Designing a minibinder for a Nitrosopumilus output domain-containing protein

Target sequence, from a Thermoprotei archaeon: MAKEKEDLREAVLKAIDYALQLFGESVYRVVYYYCEAKFNVKRDELTDPEKIVCLADCITEIFKGASSFLEEQIISSICRSLNVDRKTLPKGFKEALKKLTAYASGAKP

Starting binder, 84 residues: SMREQLIKVIEDAIEEVEALIEDAEKEGESEEEIEELKKLKKELEEIKKGLESGEISLREGMRKGFEVISKVNQKDEISEAKKQ

In silico complex, binder last:
Amino acid sequence: MAKEKEDLREAVLKAIDYALQLFGESVYRVVYYYCEAKFNVKRDELTDPEKIVCLADCITEIFKGASSFLEEQIISSICRSLNVDRKTLPKGFKEALKKLTAYASGAKP
Amino acid sequence: SMREQLIKVIEDAIEEVEALIEDAEKEGESEEEIEELKKLKKELEEIKKGLESGEISLREGMRKGFEVISKVNQKDEISEAKKQ
Repeated sequence: MAKEKEDLREAVLKAIDYALQLFGESVYRVVYYYCEAKFNVKRDELTDPEKIVCLADCITEIFKGASSFLEEQIISSICRSLNVDRKTLPKGFKEALKKLTAYASGAKP
Repeated sequence: SMREQLIKVIEDAIEEVEALIEDAEKEGESEEEIEELKKLKKELEEIKKGLESGEISLREGMRKGFEVISKVNQKDEISEAKKQ
């Protein structure tokens, strides 16, 4: 149980990495740098449902109107890794992230 | 499609750079700053054309496009800070 929870949380982190890396190493690095510099949230803390929402704020500040395109790649990547149907999630990016990370942390749906 | 969505994102970014260039010219910013913005606009236009023709893959368009978009937004943020 504890190991299975850690595996799901690691899967979330790797799914975010993968989605960001689709946009290149500089996008990947600047997003995590911004989360840490502006919100004091490290990459490995993003499995906390209350902290992952800073990822949305970081992406909006860096990419503004382009944010939704990147956000959909992130949600799609996490859903694929956790075998979750995107249609079962809230449509908003922050709410979808919170639900997915709560699921990975062992909270009941 | 995802390619069409990316093209639209890049089109919107081109319009934003055009607005930044216009503002920089009105504010009398340096020729170096204005030329840098024009270079970013040209990069976005080339990426858009490559996506439309298929010469640039979706993955490459995502990589190059978002790198330029982040640079545009960084310059916009610096410009807005100076006005305040």

The site on the target is largely helical. Leu22, Phe23, Ser26, Val27 and Val30 form one part, and Ile62, Phe63, Ala66, Phe69, Leu70, Glu72 and Gln73 form another, with Gly24 and Lys64 in loops. The starting binder meets this mostly hydrophobic surface with helices 1 and 3.

None of these binders has been made or tested, so every structure and binding effect here is a prediction. Each variant is built on and compared with the baseline, the best design so far. All substitutions are in the binder.

Problem. Does combining p.Met2Leu and p.Glu77Asp leave binding unchanged?

Solution. No, predicted binding goes up. In helix 1, Leu2 packs against target Phe69 and Gln73, just as methionine does. In helix 3, Glu77 only grazes target Tyr34, whereas the shorter Asp77 forms a salt bridge with target Lys64. That charge pair is a plausible source of the gain, although the substitutions are not separated here. Both enter the baseline.

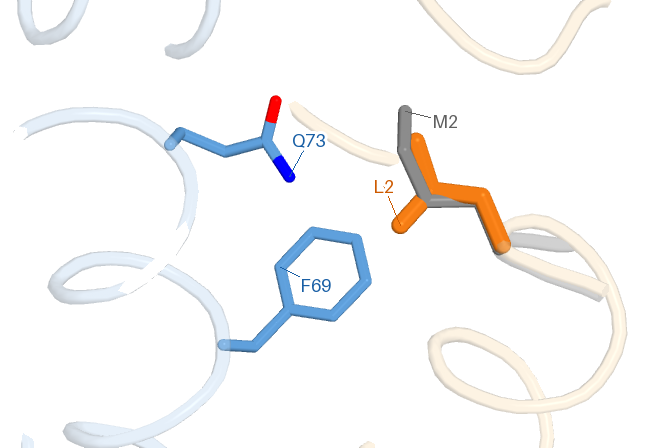
The p.Met2Leu substitution beside target Phe69 and Gln73, with the old side chain gray, the new one orange and target residues blue. Here and below, any dashes link polar atoms that lie close in one sampled model; the description keeps to bonds found in a majority of the models.

Problem. Will the target be bound less tightly after p.Leu2Tyr and p.Arg59Ala?

Solution. Yes, far less tightly by prediction, and the binder cannot be placed reliably. Tyrosine may be too bulky for the spot Leu2 occupies against target Phe69 and Gln73. In helix 3, alanine lacks the long chain that Arg59 lays against target Leu22. Either could be responsible, and neither is kept.

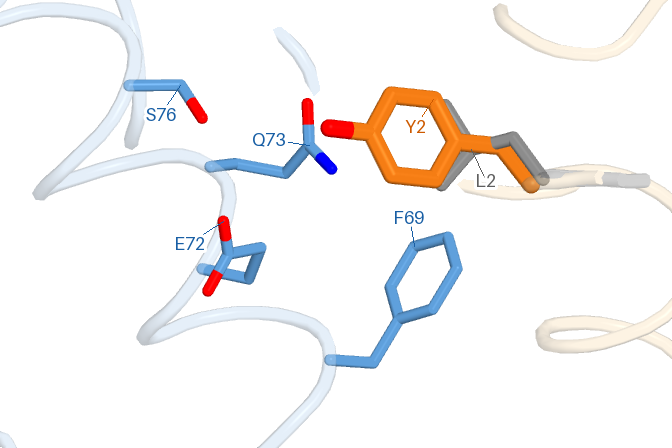
The p.Leu2Tyr substitution, overlaid on the baseline pose, near target Phe69, Glu72, Gln73 and Ser76.

Problem. Sort p.Gln5Arg into one of three bins: stronger binder, weaker binder, or no change.

Solution. Essentially no change is predicted. Gln5 in helix 1 rests on target Phe69, and so does Arg5. Both have methylene groups that can lie against an aromatic ring, which may make them interchangeable here. The baseline keeps glutamine.

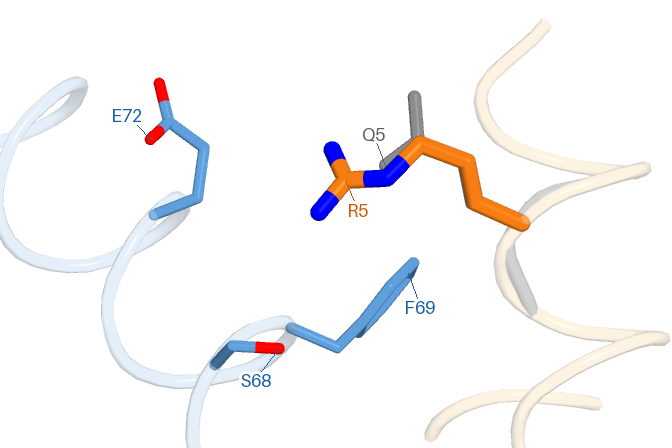
The p.Gln5Arg substitution near target Ser68, Phe69 and Glu72.

Problem. Is binding enhanced by the variant carrying p.Gln5Trp and p.Arg63Leu?

Solution. No, it is predicted to be greatly diminished, with no dependable model of the complex. Tryptophan puts a rigid double ring where Gln5 meets target Phe69. Leucine removes the charge and reach of Arg63, which extends from helix 3 to target Phe23 and Gly24. Crowding or lost contact could explain the result, and the pair is discarded.

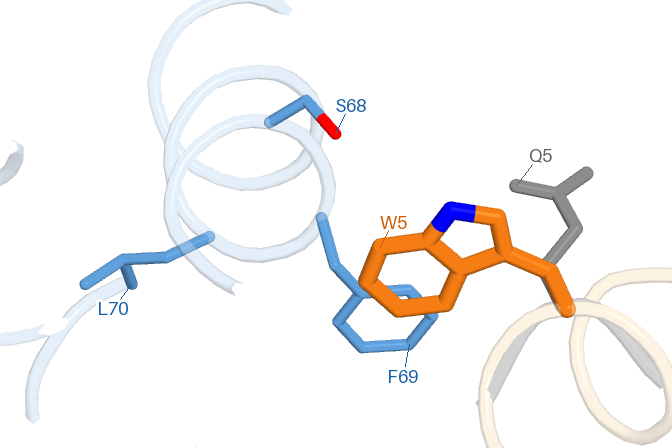
The p.Gln5Trp substitution, overlaid on the baseline pose, near target Ser68, Phe69 and Leu70.

Problem. Describe the binding consequence of p.Ile69Arg.

Solution. Decline, and the predicted drop is large. Binder Ile69 in helix 3 packs against the small, nonpolar target Ala66, but with arginine no convincing arrangement emerges. A long, charged side chain probably suits this contact poorly, especially with the positive target Lys64 nearby. Isoleucine stays.

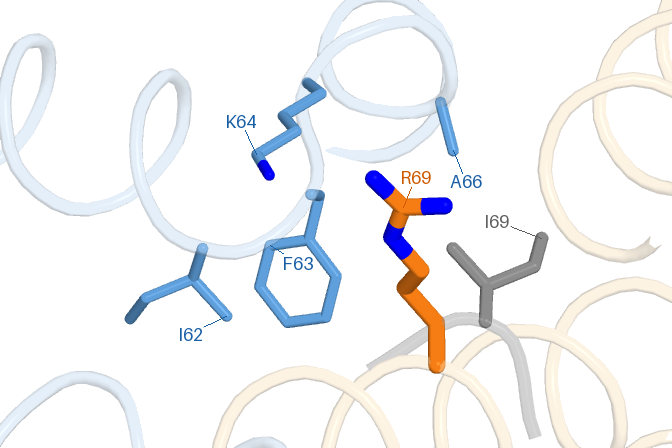
The p.Ile69Arg substitution near target Ile62, Phe63, Lys64 and Ala66.

Problem. Do p.Gln5Lys and p.Phe66Leu together leave binding unchanged?

Solution. No, computed binding goes down sharply. Lys5 keeps the contact with target Phe69 and adds a hydrogen bond to target Ser68. In the baseline, binder Phe66 in helix 3 sits among target Phe23, Phe63, Ala66 and Phe69. Leu66 keeps the first three and touches target Leu70, but loses Phe69. Binder Arg59 and Met62 also come away from target Leu22, and binder Arg63 from target Gly24.

The smaller leucine may fill this aromatic cluster poorly and unsettle neighboring contacts, though a role for Lys5 cannot be excluded. Neither is retained.

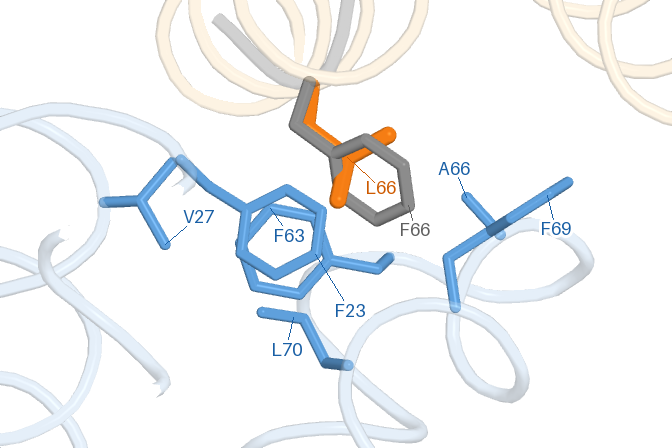
The p.Phe66Leu substitution among target Phe23, Val27, Phe63, Ala66, Phe69 and Leu70.

Problem. Will the target be bound less tightly after p.Ser70Leu and p.Asn73Tyr?

Solution. No, about equally tightly in the prediction. Both positions lie in helix 3. Ser70 touches only target Phe63, while Leu70 also reaches target Ser26 and Val30. Asn73 hydrogen-bonds to the backbone of target Ile62 and leans on target Lys64; Tyr73 packs against Phe63 and Lys64 without that bond.

Elsewhere, binder Arg63 leaves target Gly24, binder Ile69 leaves target Ala66, and binder Asp76 loses its salt bridge to target Lys64. Gains and losses may cancel. The baseline stands.

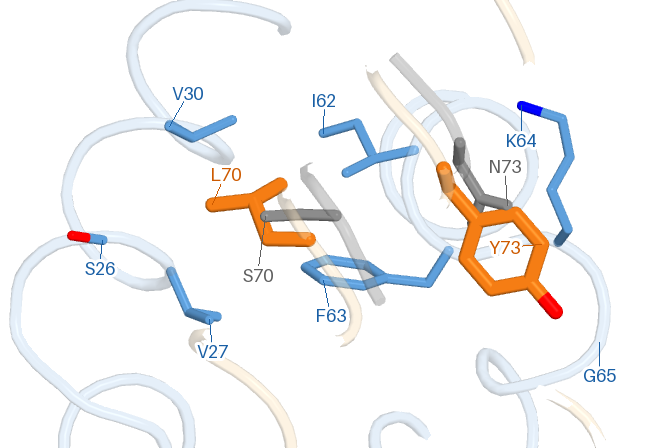
The p.Ser70Leu and p.Asn73Tyr substitutions near target Ser26, Val27, Val30 and Ile62 through Gly65.

Problem. Is the variant with p.Leu2Met and p.Asp76Glu a stronger binder, a weaker binder, or unchanged?

Solution. It is predicted to be roughly unchanged. The restored Met2 covers target Phe69 and Gln73 as leucine does. In helix 3, Glu76 only brushes target Lys64, giving up the salt bridge made by Asp76. That bridge seems dispensable, perhaps because binder Asp77 is available to pair with the same lysine. Neither substitution is adopted.

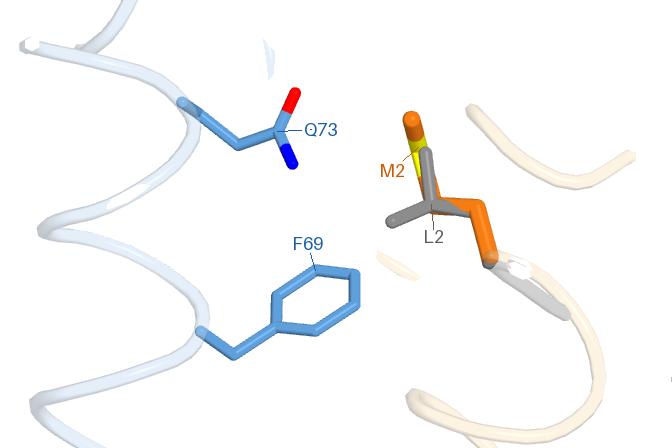
The p.Leu2Met substitution beside target Phe69 and Gln73.

Problem. Is binding enhanced by p.Leu2Val together with p.Asn73Glu?

Solution. No, predicted binding is much diminished, and the binder's position becomes uncertain. Valine may be too short to replace Leu2 against target Phe69 and Gln73. Glutamate cannot donate a hydrogen bond as Asn73 can, and it brings a negative charge close to the backbone of target Ile62. The variant with Tyr73 loses that bond without a net penalty, so its loss alone is an unlikely explanation. Both substitutions are dropped.

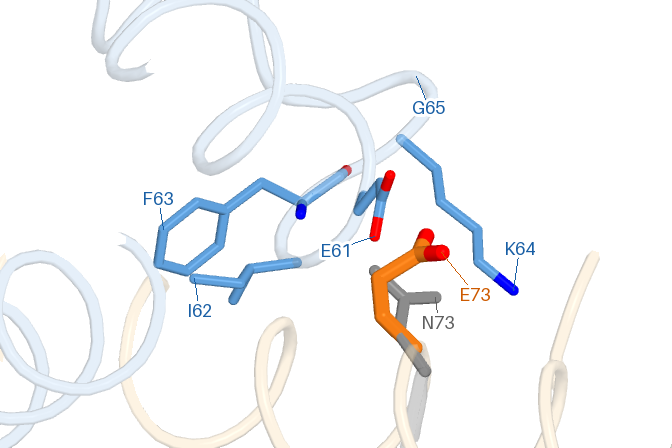
The p.Asn73Glu substitution, overlaid on the baseline pose, near target Glu61 through Gly65.

Problem. Give a verdict on the binding consequence of p.Arg59His with p.Met62Leu.

Solution. Decline. The predicted loss is severe, and no trustworthy binding arrangement is found. In the baseline's helix 3, Arg59 touches target Leu22, while Met62 spans target Leu22, Phe23 and Phe69. Histidine is shorter than arginine, and branched leucine may not fit where flexible methionine does. Their effects cannot be separated, and neither goes forward.

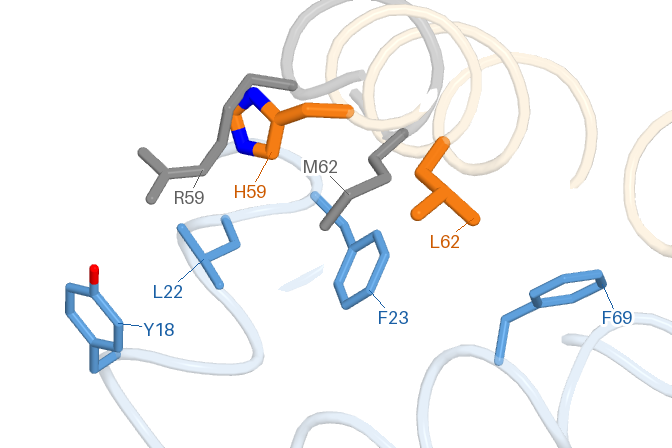
The p.Arg59His and p.Met62Leu substitutions near target Tyr18, Leu22, Phe23 and Phe69.

Problem. Does pairing p.Leu2Met with p.Arg63Lys leave binding unchanged?

Solution. Yes, nearly unchanged in the computation. Met2 preserves the contacts with target Phe69 and Gln73, and Lys63 preserves those with target Phe23 and Gly24. The baseline is retained. Restoring methionine has again cost little, which suggests that the earlier gain owes more to binder Asp77 than to Leu2.

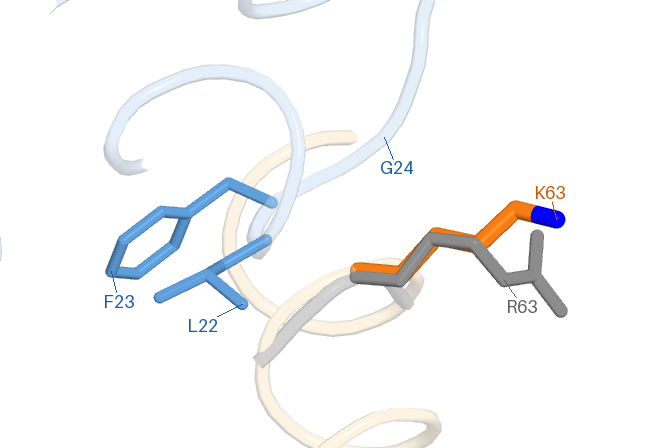
The p.Arg63Lys substitution near target Leu22, Phe23 and Gly24.

Problem. Will the target be bound less tightly after p.Ser70Met?

Solution. No, it is predicted to be bound more tightly. Where Ser70 touches only target Phe63, Met70 reaches target Ser26, Val27, Val30, Ile62 and Phe63. Its flexible, nonpolar chain appears to fill space that serine leaves empty, linking the two parts of the site. The earlier leucine at this position misses Val27 and Ile62, but it comes paired with Tyr73, so the comparison is imperfect. Met70 earns the credit on its own and joins the baseline.

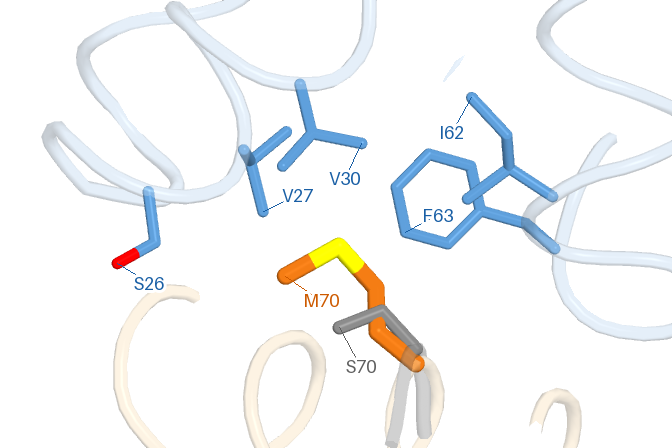
The p.Ser70Met substitution among target Ser26, Val27, Val30, Ile62 and Phe63.

Problem. Sort p.Val9Trp into one of three bins: stronger binder, weaker binder, or no change.

Solution. A much weaker binder is predicted. Val9 in helix 1 fits against target Ala66 and Phe69, whereas the tryptophan variant cannot be positioned with any certainty. The large ring probably overfills the space and holds the helix away from the target. Valine remains.

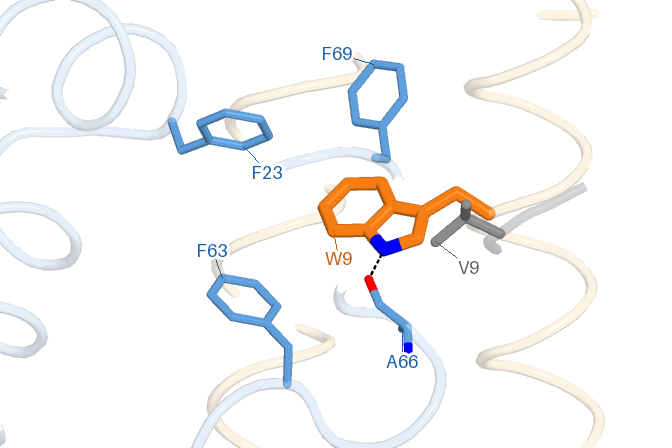
The p.Val9Trp substitution near target Phe23, Phe63, Ala66 and Phe69.

Problem. Is binding enhanced by p.Arg63Lys alone?

Solution. No, predicted binding is essentially unaltered. On the baseline that now carries Met70, lysine again matches arginine's contacts with target Phe23 and Gly24. Either long, positive side chain seems to serve, and Arg63 is kept.

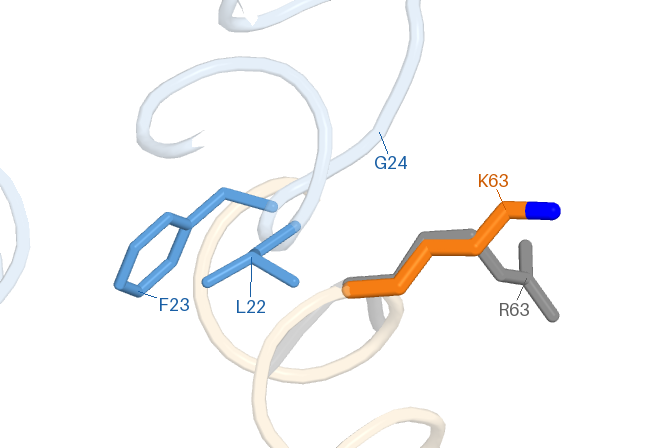
The p.Arg63Lys substitution beside target Leu22, Phe23 and Gly24.

Problem. Describe the binding consequence of p.Phe66Ile with p.Glu67Ser.

Solution. Decline, a steep one by prediction. Binder Ile66 keeps target Phe23 and Phe63 and gains Val27, but loses Ala66 and Phe69. Next to it in helix 3, Glu67 only skims target Ser26, and Ser67 only skims Ser26 and Val27. Binder Val9 also loses target Phe69, and binder Ile69 loses target Ala66.

As with Leu66, a smaller aliphatic side chain accompanies lost packing elsewhere. This points to the missing ring, although neither variant changes position 66 alone. The pair is set aside.

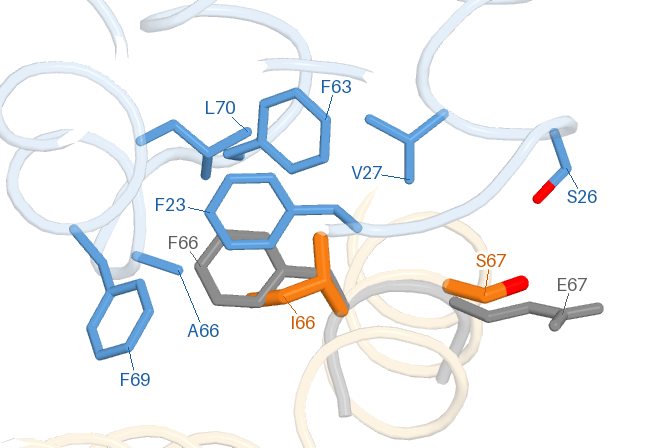
The p.Phe66Ile and p.Glu67Ser substitutions near target Phe23, Ser26, Val27, Phe63, Ala66, Phe69 and Leu70.

Problem. Does p.Gln5Arg leave binding unchanged on the baseline carrying Met70?

Solution. Yes, predicted binding stays about the same. Arg5 rests on target Phe69 as glutamine does, and this time it also forms a salt bridge with target Glu72. The extra contact brings no clear benefit, possibly because water competes for both charges. Gln5 is retained.

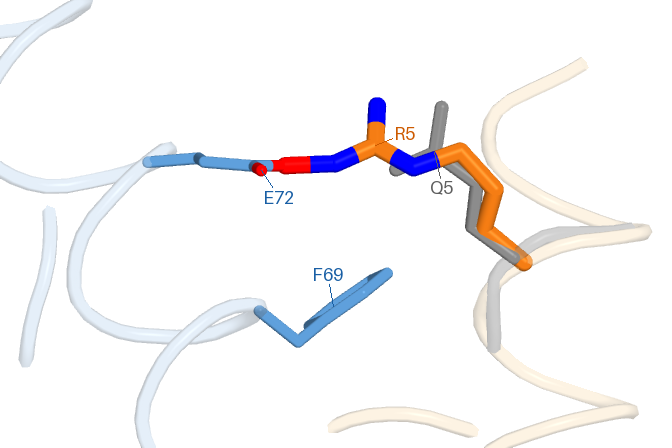
The p.Gln5Arg substitution beside target Phe69 and Glu72.

The best design overall carries p.Met2Leu, p.Ser70Met and p.Glu77Asp. It is predicted to bind far better than the starting binder, and its interface is modelled with confidence.

Final binder: SLREQLIKVIEDAIEEVEALIEDAEKEGESEEEIEELKKLKKELEEIKKGLESGEISLREGMRKGFEVIMKVNQKDDISEAKKQ

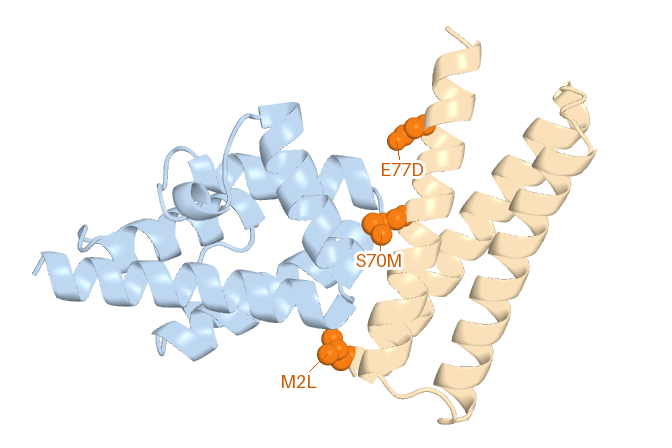
The final complex, with the target pale blue, the binder pale orange and side chains that differ from the start as orange spheres.

For this target, the predictions favor a closely fitted hydrophobic center. Binder Phe66 sits among the target's phenylalanines, binder Met62 spans target Leu22, Phe23 and Phe69, and binder Met70 extends to target Val27, Val30 and Ile62. Binder Val9 and Ile69 supply compact, nonpolar partners for target Ala66, while binder Leu6 and either leucine or methionine at position 2 cover target Phe69.

At the polar edge, the favored binder has Asn73 hydrogen-bonded to the backbone of target Ile62 and Phe63, with Asp76 and Asp77 paired with target Lys64. There is some latitude: the binder accepts glutamate at 76, arginine at 5 and lysine at 63.

The predictions argue most directly against tryptophan at binder position 9 and arginine at 69. On the less certain evidence of paired substitutions, they also discourage replacing Phe66 with a smaller aliphatic residue, changing Met62 to leucine, shortening Arg59, or introducing tyrosine or valine at 2, tryptophan at 5, leucine at 63 or glutamate at 73.